Side-chain swaps in a nanobody against a Pseudoclavibacter WYL domain-containing protein

The target was a WYL domain-containing protein from Pseudoclavibacter, possibly a single domain of it.

Target sequence: MTTTSGTQRCPEWCVALHLDADETLHYSLSREVSVVSRRPDHESPGGRQHAFAVDPLVLVQHQEAHERVSWLALLLHGGPVLDITVDSARRLAASLLESCGPDPGSR

Starting nanobody, numbered sequentially like the target: DVQLVESGGGLVQPGGSLRLSCAASGRTSGILGMGWFRQAPGKEREFIGAIFVVLNRPYYALSEKGRFTISRDNSKNTLYLQMNSLRPEDTAVYYCAARTYDKETGEGSYYWGQGTLVTVSS

Computed backbone of the complex, before any changes:
């Protein structure tokens, strides 16, 4: 077995628990990004329109050993809300920046 | 530091089932993954499978298909191994392990339980 393409060697970012050649899953350390989010107010005694929360958005890269691409999972409250290829994540990041435009405070 | 304590081992007949537990305590917030290994007498330690804590996603050694199931109770920091259709060659000491990471030092560590003996015999 001579390939490094996902059957023998961990990617540099992998921190998964494996001690032999029978690896099946790679995953990274997680990164947290604090976001301020708008939440639906399901029931409020005062009839509130909106609530805001600061939520940790957790990012983690993962890849099954037989795959040639890796994925970025985005999680809230322990569950994935988005799980896309790293290439898609890069395109998303560029589009997010473009959509936000220049920082108003930098004028 | 993390402490891991396995339980549920014992004597079982071929074809039987057994559920092992591994309770984690101590500094558990840094646990990235937990897994099961086994070591039969005179053999090297063998990876069975593990769970990626962040996604609560189990994964298994390629050789361990269909008979074993790993799960974790996040609220109790407890890892489980459900073993079905047991055979004499499954006789081994079963170990729980955890992989941790300390953001301050950048160091990862492995922690091991004491092991629990499973004997599959008539």
């Amino acid at each position: 077995m001579t390939t490094t393409s996902g059957t023998q060697r961990c990617p540099e970012w992998c921190v998964a628990l494996h001690l032999d050649a029978d690896e099946t899953l790679h995953y990274s350390l997680s990164r947290e990004v604090s976001v301020v989010s708008r939440r639906p107010d399901h029931e409020s005694p005062g009839g509130r329109q909106h609530a805001f929360a600061v939520d940790p958005l957790v990012l983690v890269q993962h890849q099954e050993a037989h795959e040639r691409v890796s994925w970025l999972a985005l999680l809230l409250h322990g569950g994935p809300v988005l799980d896309i290829t790293v290439d898609s994540a890069r395109r998303l990041a560029a589009s997010l920046l473009e959509s936000c435009g220049p920082d108003p405070g930098s004028r | 530091d993390v402490q891991l304590v396995e339980s549920g081992g014992g004597l079982v007949q071929p074809g039987g089932s057994l559920r092992l537990s591994c309770a984690a305590s101590g500094r558990t917030s840094g646990i990235l993954g937990m897994g099961w290994f086994r070591q039969a007498p005179g053999k090297e330690r063998e990876f069975i499978g593990a769970i990626f804590v962040v996604l609560n996603r189990p994964y298994y050694a390629l050789s361990e298909k269909g008979r074993f199931t790993i799960s974790r109770d996040n609220s109790k920091n407890t890892l489980y191994l459900q073993m079905n259709s047991l055979r004499p060659e499954d006789t081994a000491v079963y170990y729980c392990a955890a992989r941790t990471y300390d953001k301050e030092t950048g160091e990862g560590s492995y922690y091991w339980g004491q092991g629990t003996l499973v004997t599959v015999s008539s």

Every structure and binding outcome described here was computed, and none was measured in an experiment.

The first candidate carried the swap Y59M in the binder's CDR2, where tyrosine lay against target L25 and Y27. Predicted affinity fell, and the starting design was kept. The variant could not be placed reliably on the target, but a flat ring may cover these strand residues better than a flexible methionine.

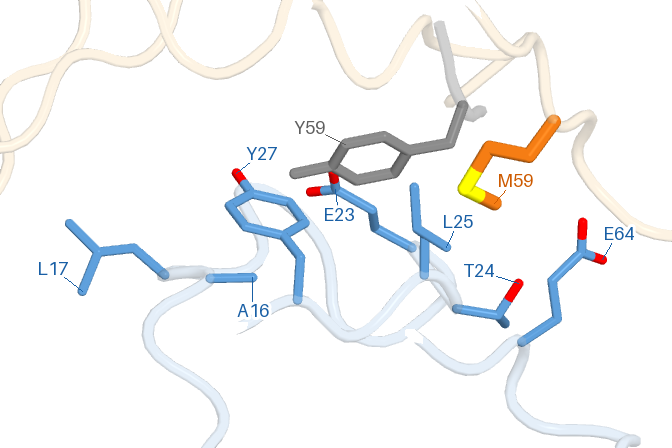
Y59M near target L25 and Y27, with the old side chain gray, the new one orange and target residues blue. The close-ups each come from a single predicted structure, whose polar contacts are dashed; only those that persist from model to model count as bonds in the text.

The swap L55N altered a CDR2 leucine that nestled against target H62, A73 and L75. The modelled interaction became much weaker, and no dependable binding geometry emerged. Asparagine is close to leucine in size, so the likely problem was a polar amide giving up water to face a largely nonpolar patch.

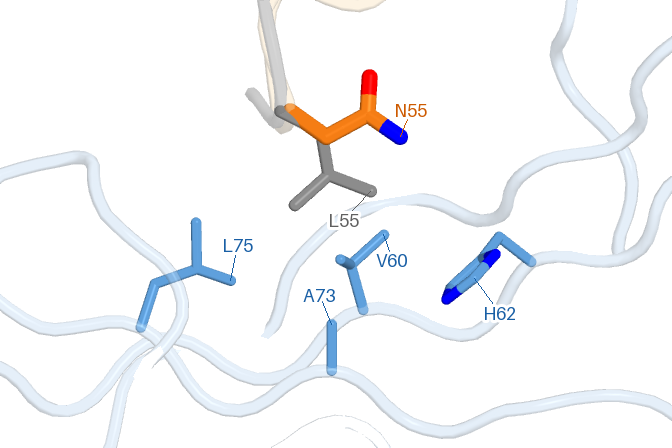
L55N laid onto the earlier design's pose, with target V60, H62, A73 and L75.

In CDR2, R57I replaced an arginine that touched target L25, hydrogen-bonded to H62 and formed a salt bridge with E64. Predicted affinity held about level, and the swap was not adopted. Isoleucine kept only the L25 contact, while binder Y59 gained a hydrogen bond to target Y27. The arginine's polar links may have added little overall, as often happens where water competes for them.

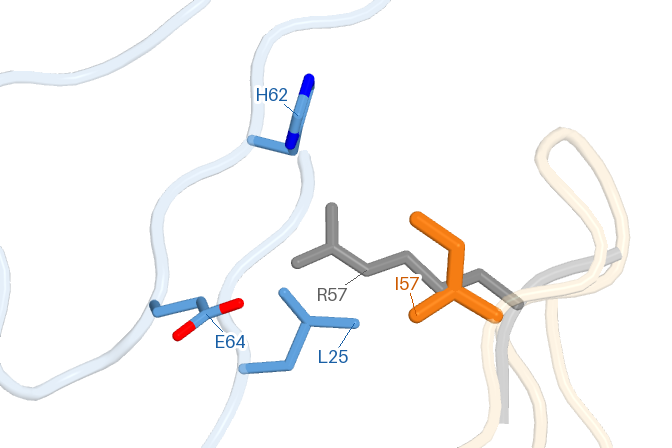
R57I beside target L25, H62 and E64.

The next candidate, R57N, put asparagine in place of the same arginine, which reached target L25, H62 and E64. This weakened the modelled interaction and left the binder's placement uncertain. Comparison with isoleucine suggests that the position needed enough nonpolar surface to cover target L25, which arginine's long stem supplies and asparagine lacks.

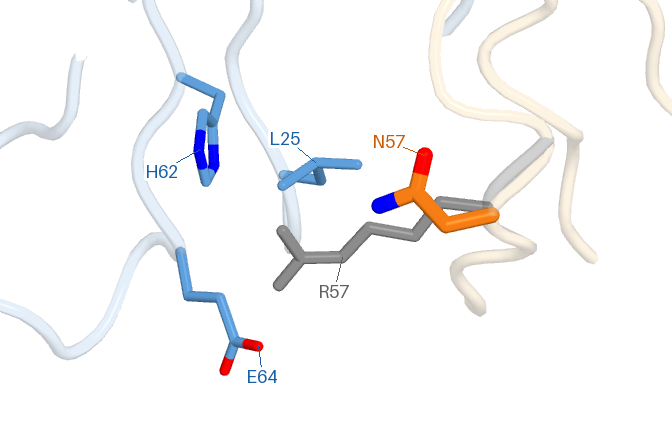
R57N beside target L25, H62 and E64.

The swap Y101F removed the hydroxyl from a CDR3 tyrosine resting on target L29. There was little change in predicted affinity, so tyrosine stayed. Phenylalanine met the same leucine, implying that the ring made the useful contact and the hydroxyl was dispensable.

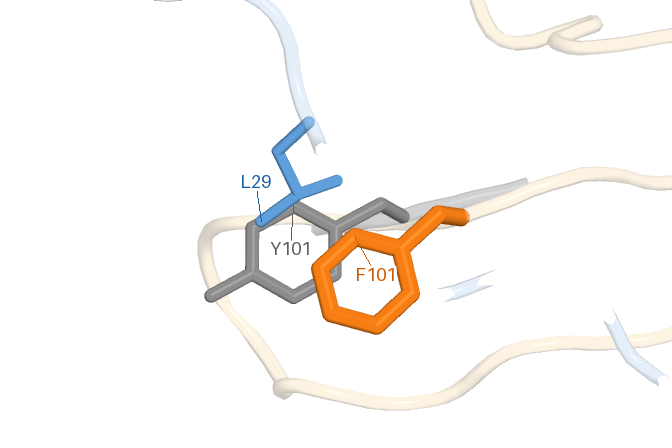
Y101F next to target L29.

With F52V, a small branched side chain replaced the CDR2 ring that contacted target L25, Y27 and V60. The modelled interaction was about as strong as before, and the start remained the best design so far. Valine reached only target Y27; binder V54 also lost touch with target L75, and binder Y59 with target Y27. The contacts do not explain why these losses cost so little.

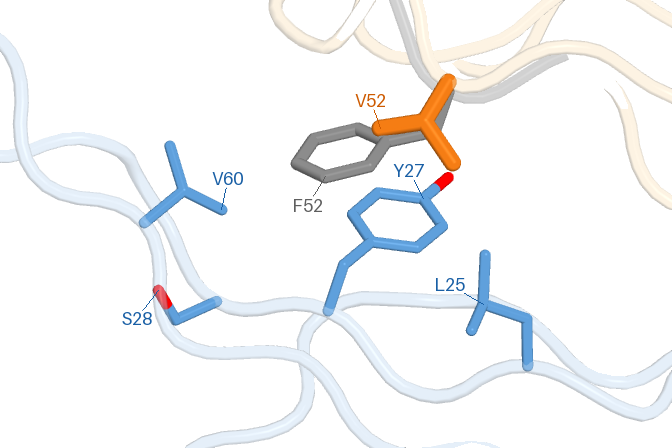
F52V among target L25, Y27, S28 and V60.

One candidate combined L55K with Y101E, changing the CDR2 leucine against target H62, A73 and L75 and the CDR3 tyrosine against target L29. Predicted affinity fell sharply, with no trustworthy model of the complex. Both swaps brought charge to nonpolar contacts, where shedding water was probably costly, but their effects could not be separated.

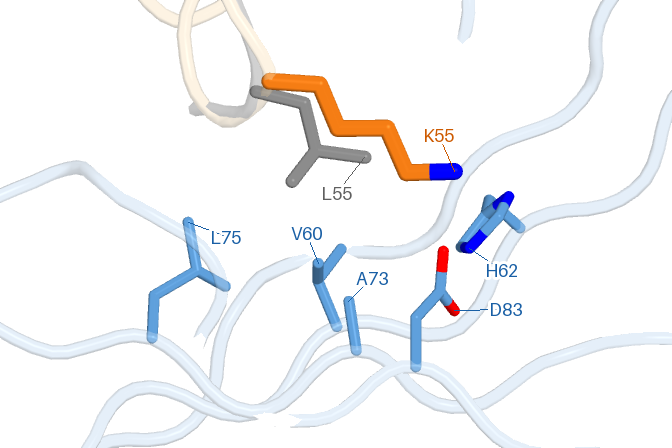
L55K laid onto the earlier design's pose, near target V60, H62, A73 and L75.

Another paired G33R with Y101F. Binder G33, in CDR1, only grazed target Y27, while binder Y101 leaned on target L29. The modelled interaction was far weaker, and the binder found no convincing position. Because Y101F alone had been tolerated, G33R was the likelier cause. Arginine may not have fitted, or the loop may have needed glycine's backbone freedom.

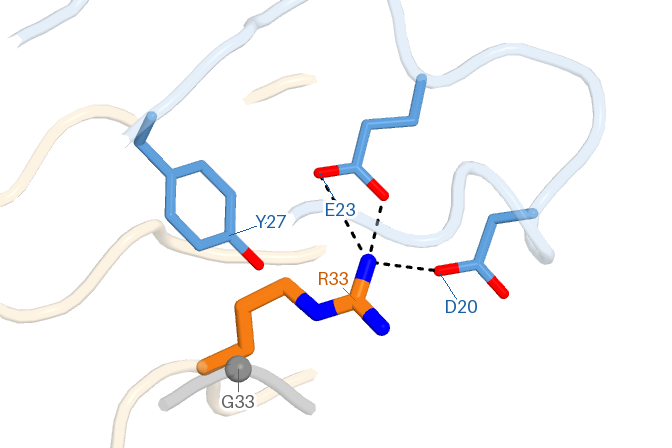
G33R with target D20, E23 and Y27.

The swaps L32E and G35F came together in CDR1, where the leucine contacted target V15 and L29 and the glycine lightly brushed target L17. A large fall in predicted affinity followed, and the new contacts could not be established. A carboxylate on a hydrophobic patch, a ring in a tight space, or both could have been responsible.

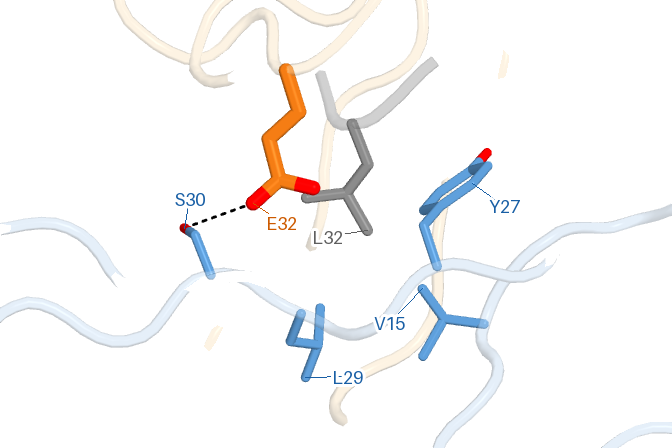
L32E near target V15, Y27, L29 and S30.

Still working from the starting sequence, I51M changed a CDR2 isoleucine that had only marginal contact with target Y27. Predicted affinity rose, making this the best design so far. Methionine itself scarcely reached Y27 either. However, binder L32 gained a backbone hydrogen bond to that target residue, binder A50 met target L17, and binder F52 met target H62. The benefit was probably indirect, with the more flexible side chain letting its neighbors settle.

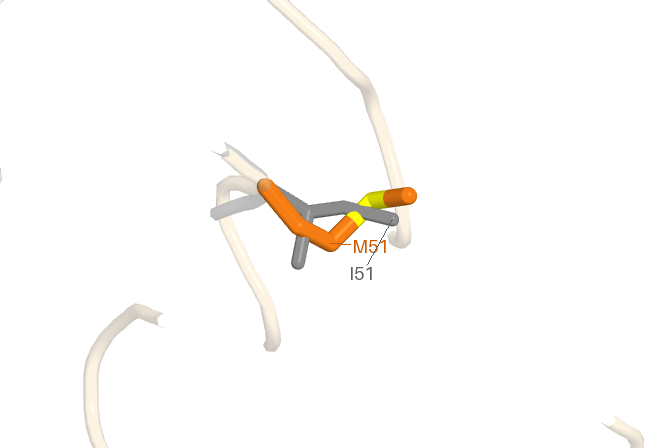
I51M, with no target residue close enough to be drawn.

On that background, G108L added a side chain at a CDR3 position with no consistent target contact. The modelled interaction grew stronger, and the swap was carried forward with I51M. Leucine now lay against target V15, although binder L62 lost a hydrogen bond between its backbone and that of target D22. Covering more of the nonpolar valine plausibly outweighed the loss.

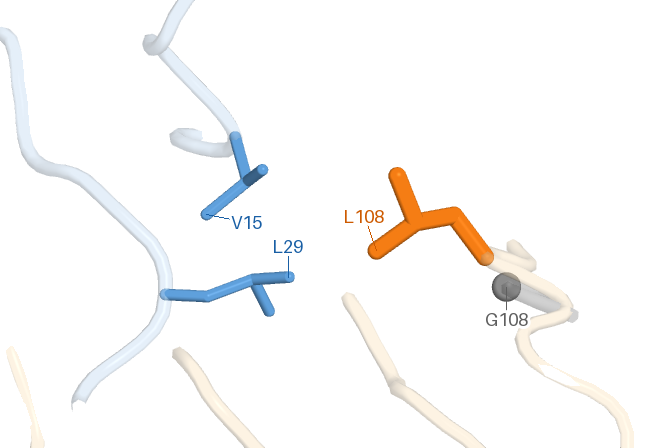
G108L with target V15 and L29.

The swap G33W placed tryptophan at the CDR1 glycine that skimmed target Y27. Predicted affinity dropped steeply, and glycine was retained. No reliable complex was available to inspect, but arginine and tryptophan differ greatly in chemistry, so their shared bulk or the loss of glycine's flexibility seems the best explanation.

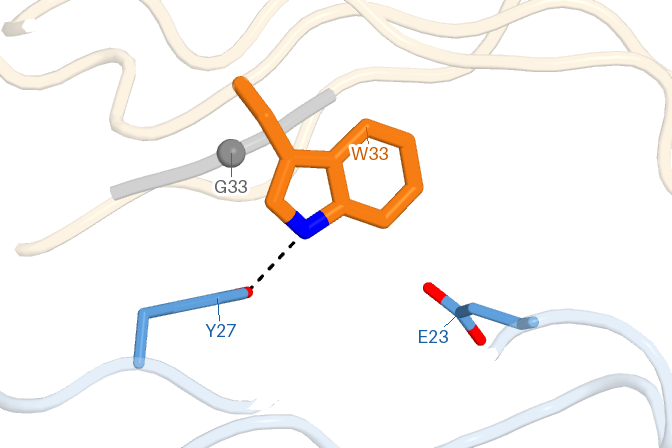
G33W near target E23 and Y27.

The next candidate joined F52M to R99Y. In the best design so far, binder F52 touched target L25, Y27, V60 and H62, while R99 in CDR3 lay on target L17 and hydrogen-bonded to the backbone of target V15. The pair greatly weakened the modelled interaction and left the binding geometry unresolved. The earlier tolerance of F52V casts some suspicion on R99Y, whose rigid ring could hardly mimic arginine's reach to the backbone, but neither swap was tested alone.

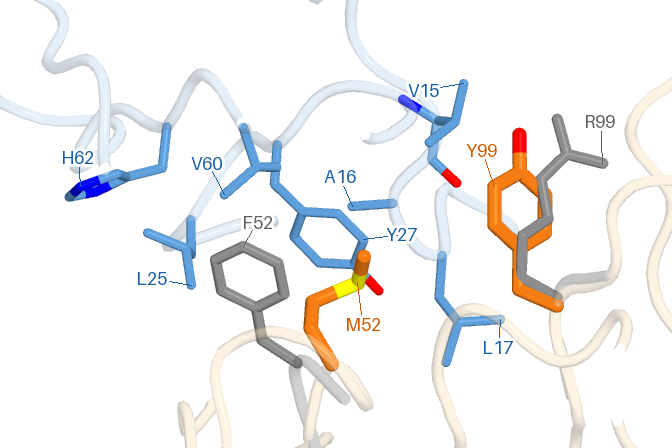
F52M and R99Y laid onto the earlier design's pose, with target V15, L17, L25, Y27, V60 and H62.

The swaps V54L and T100R changed a CDR2 valine that by then touched target V60 and L75, and a CDR3 threonine with no lasting target contact. Together they raised predicted affinity, and both were kept. Leucine had the same partners as valine, and arginine made no steady contact. Binder R99 shifted its packing from target L17 to V15, binder L62 met target D22, and binder F52 and L55 lost contact with target H62. Leucine may have filled its patch better, but the contacts give no clear explanation, and neither swap can take sole credit.

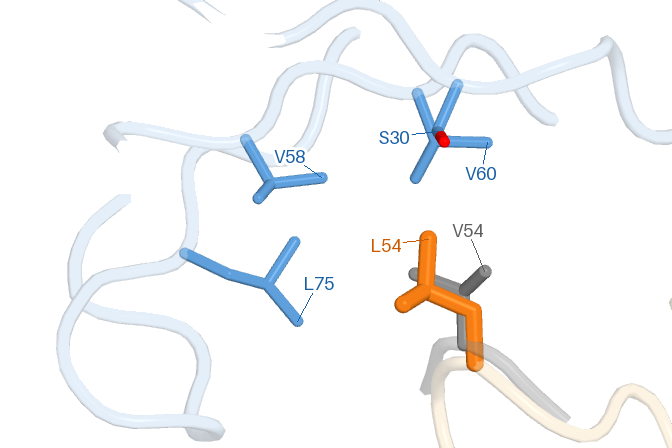
V54L among target S30, V58, V60 and L75.

With R57K, lysine replaced the CDR2 arginine that still engaged target L25, H62 and E64. The strength of the modelled interaction hardly moved, and arginine stayed. Lysine preserved the L25 contact and the E64 salt bridge but lost the hydrogen bond to H62. Meanwhile, framework F47 of the binder left target A21 for D20 and D22, gaining a backbone hydrogen bond to D20. The result again suggested that a nonpolar stem over L25 mattered more than the bond to H62.

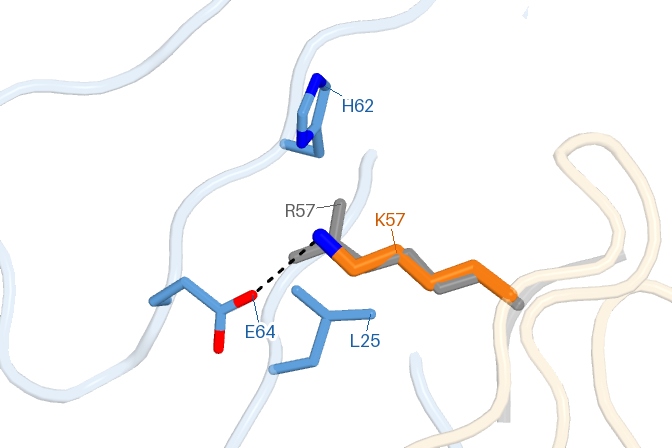
R57K beside target L25, H62 and E64.

The swap Y101M exchanged the CDR3 ring on target L29 for a flexible thioether. Predicted affinity fell, and the candidate was set aside. Methionine still touched L29, so no missing partner accounts for the result. Since phenylalanine had been tolerated, a broad, rigid ring probably suited this contact better.

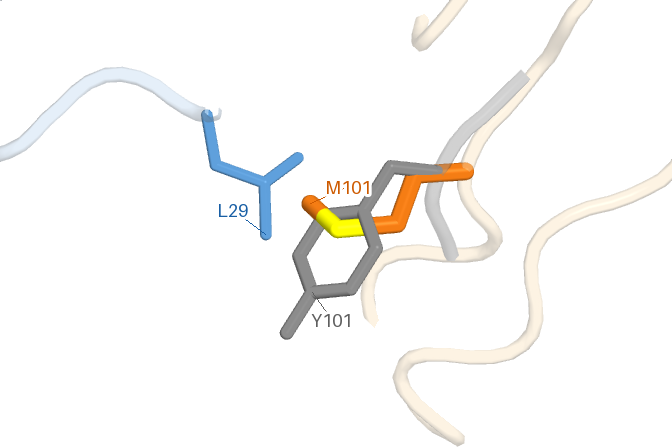
Y101M next to target L29.

The best design overall carried I51M, V54L, T100R and G108L. Its predicted affinity was far higher than that of the start, and its interface was modelled with confidence.

Final sequence: DVQLVESGGGLVQPGGSLRLSCAASGRTSGILGMGWFRQAPGKEREFIGAMFVLLNRPYYALSEKGRFTISRDNSKNTLYLQMNSLRPEDTAVYYCAARRYDKETGELSYYWGQGTLVTVSS

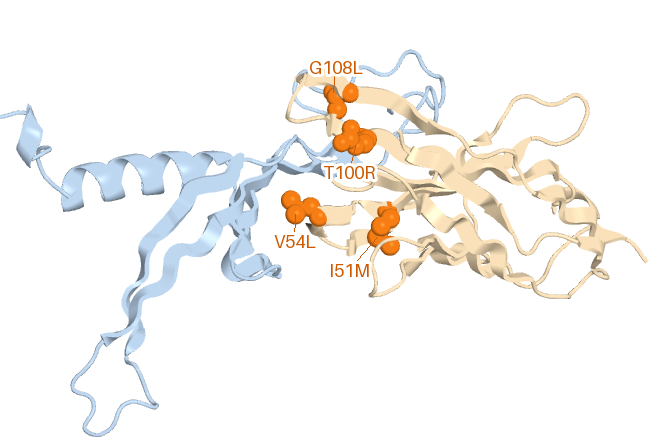
The whole final complex, with the target pale blue, the binder pale orange and side chains that differ from the start as orange spheres.

Against this target, the predictions favored a largely hydrophobic interface. On the target's strands, they favored aliphatic side chains at binder positions 54 and 55 to cover target V60, A73 and L75, and tyrosine at 59 over target L25 and Y27. Binder position 57 accepted arginine, lysine or isoleucine, all able to lie against target L25, and position 52 tolerated valine as well as phenylalanine. Methionine at 51 helped, apparently from behind the contact surface.

On the target's loops, the favored design covered V15 and L29 with binder leucines at 32 and 108 and an aromatic ring at 101, while binder R99 bonded to the backbone of target V15. Binder F37, Y110 and W112 covered the patch formed by target L17 and L19 but were never varied, and R100 was favored only in company with L54. The predictions argued against bulky residues in place of binder G33, asparagine at 55 or 57, and methionine at 59 or 101. With less certainty, because the swaps came in pairs, they also disfavored charge at 32, 55 or 101, phenylalanine at 35, and F52M together with R99Y.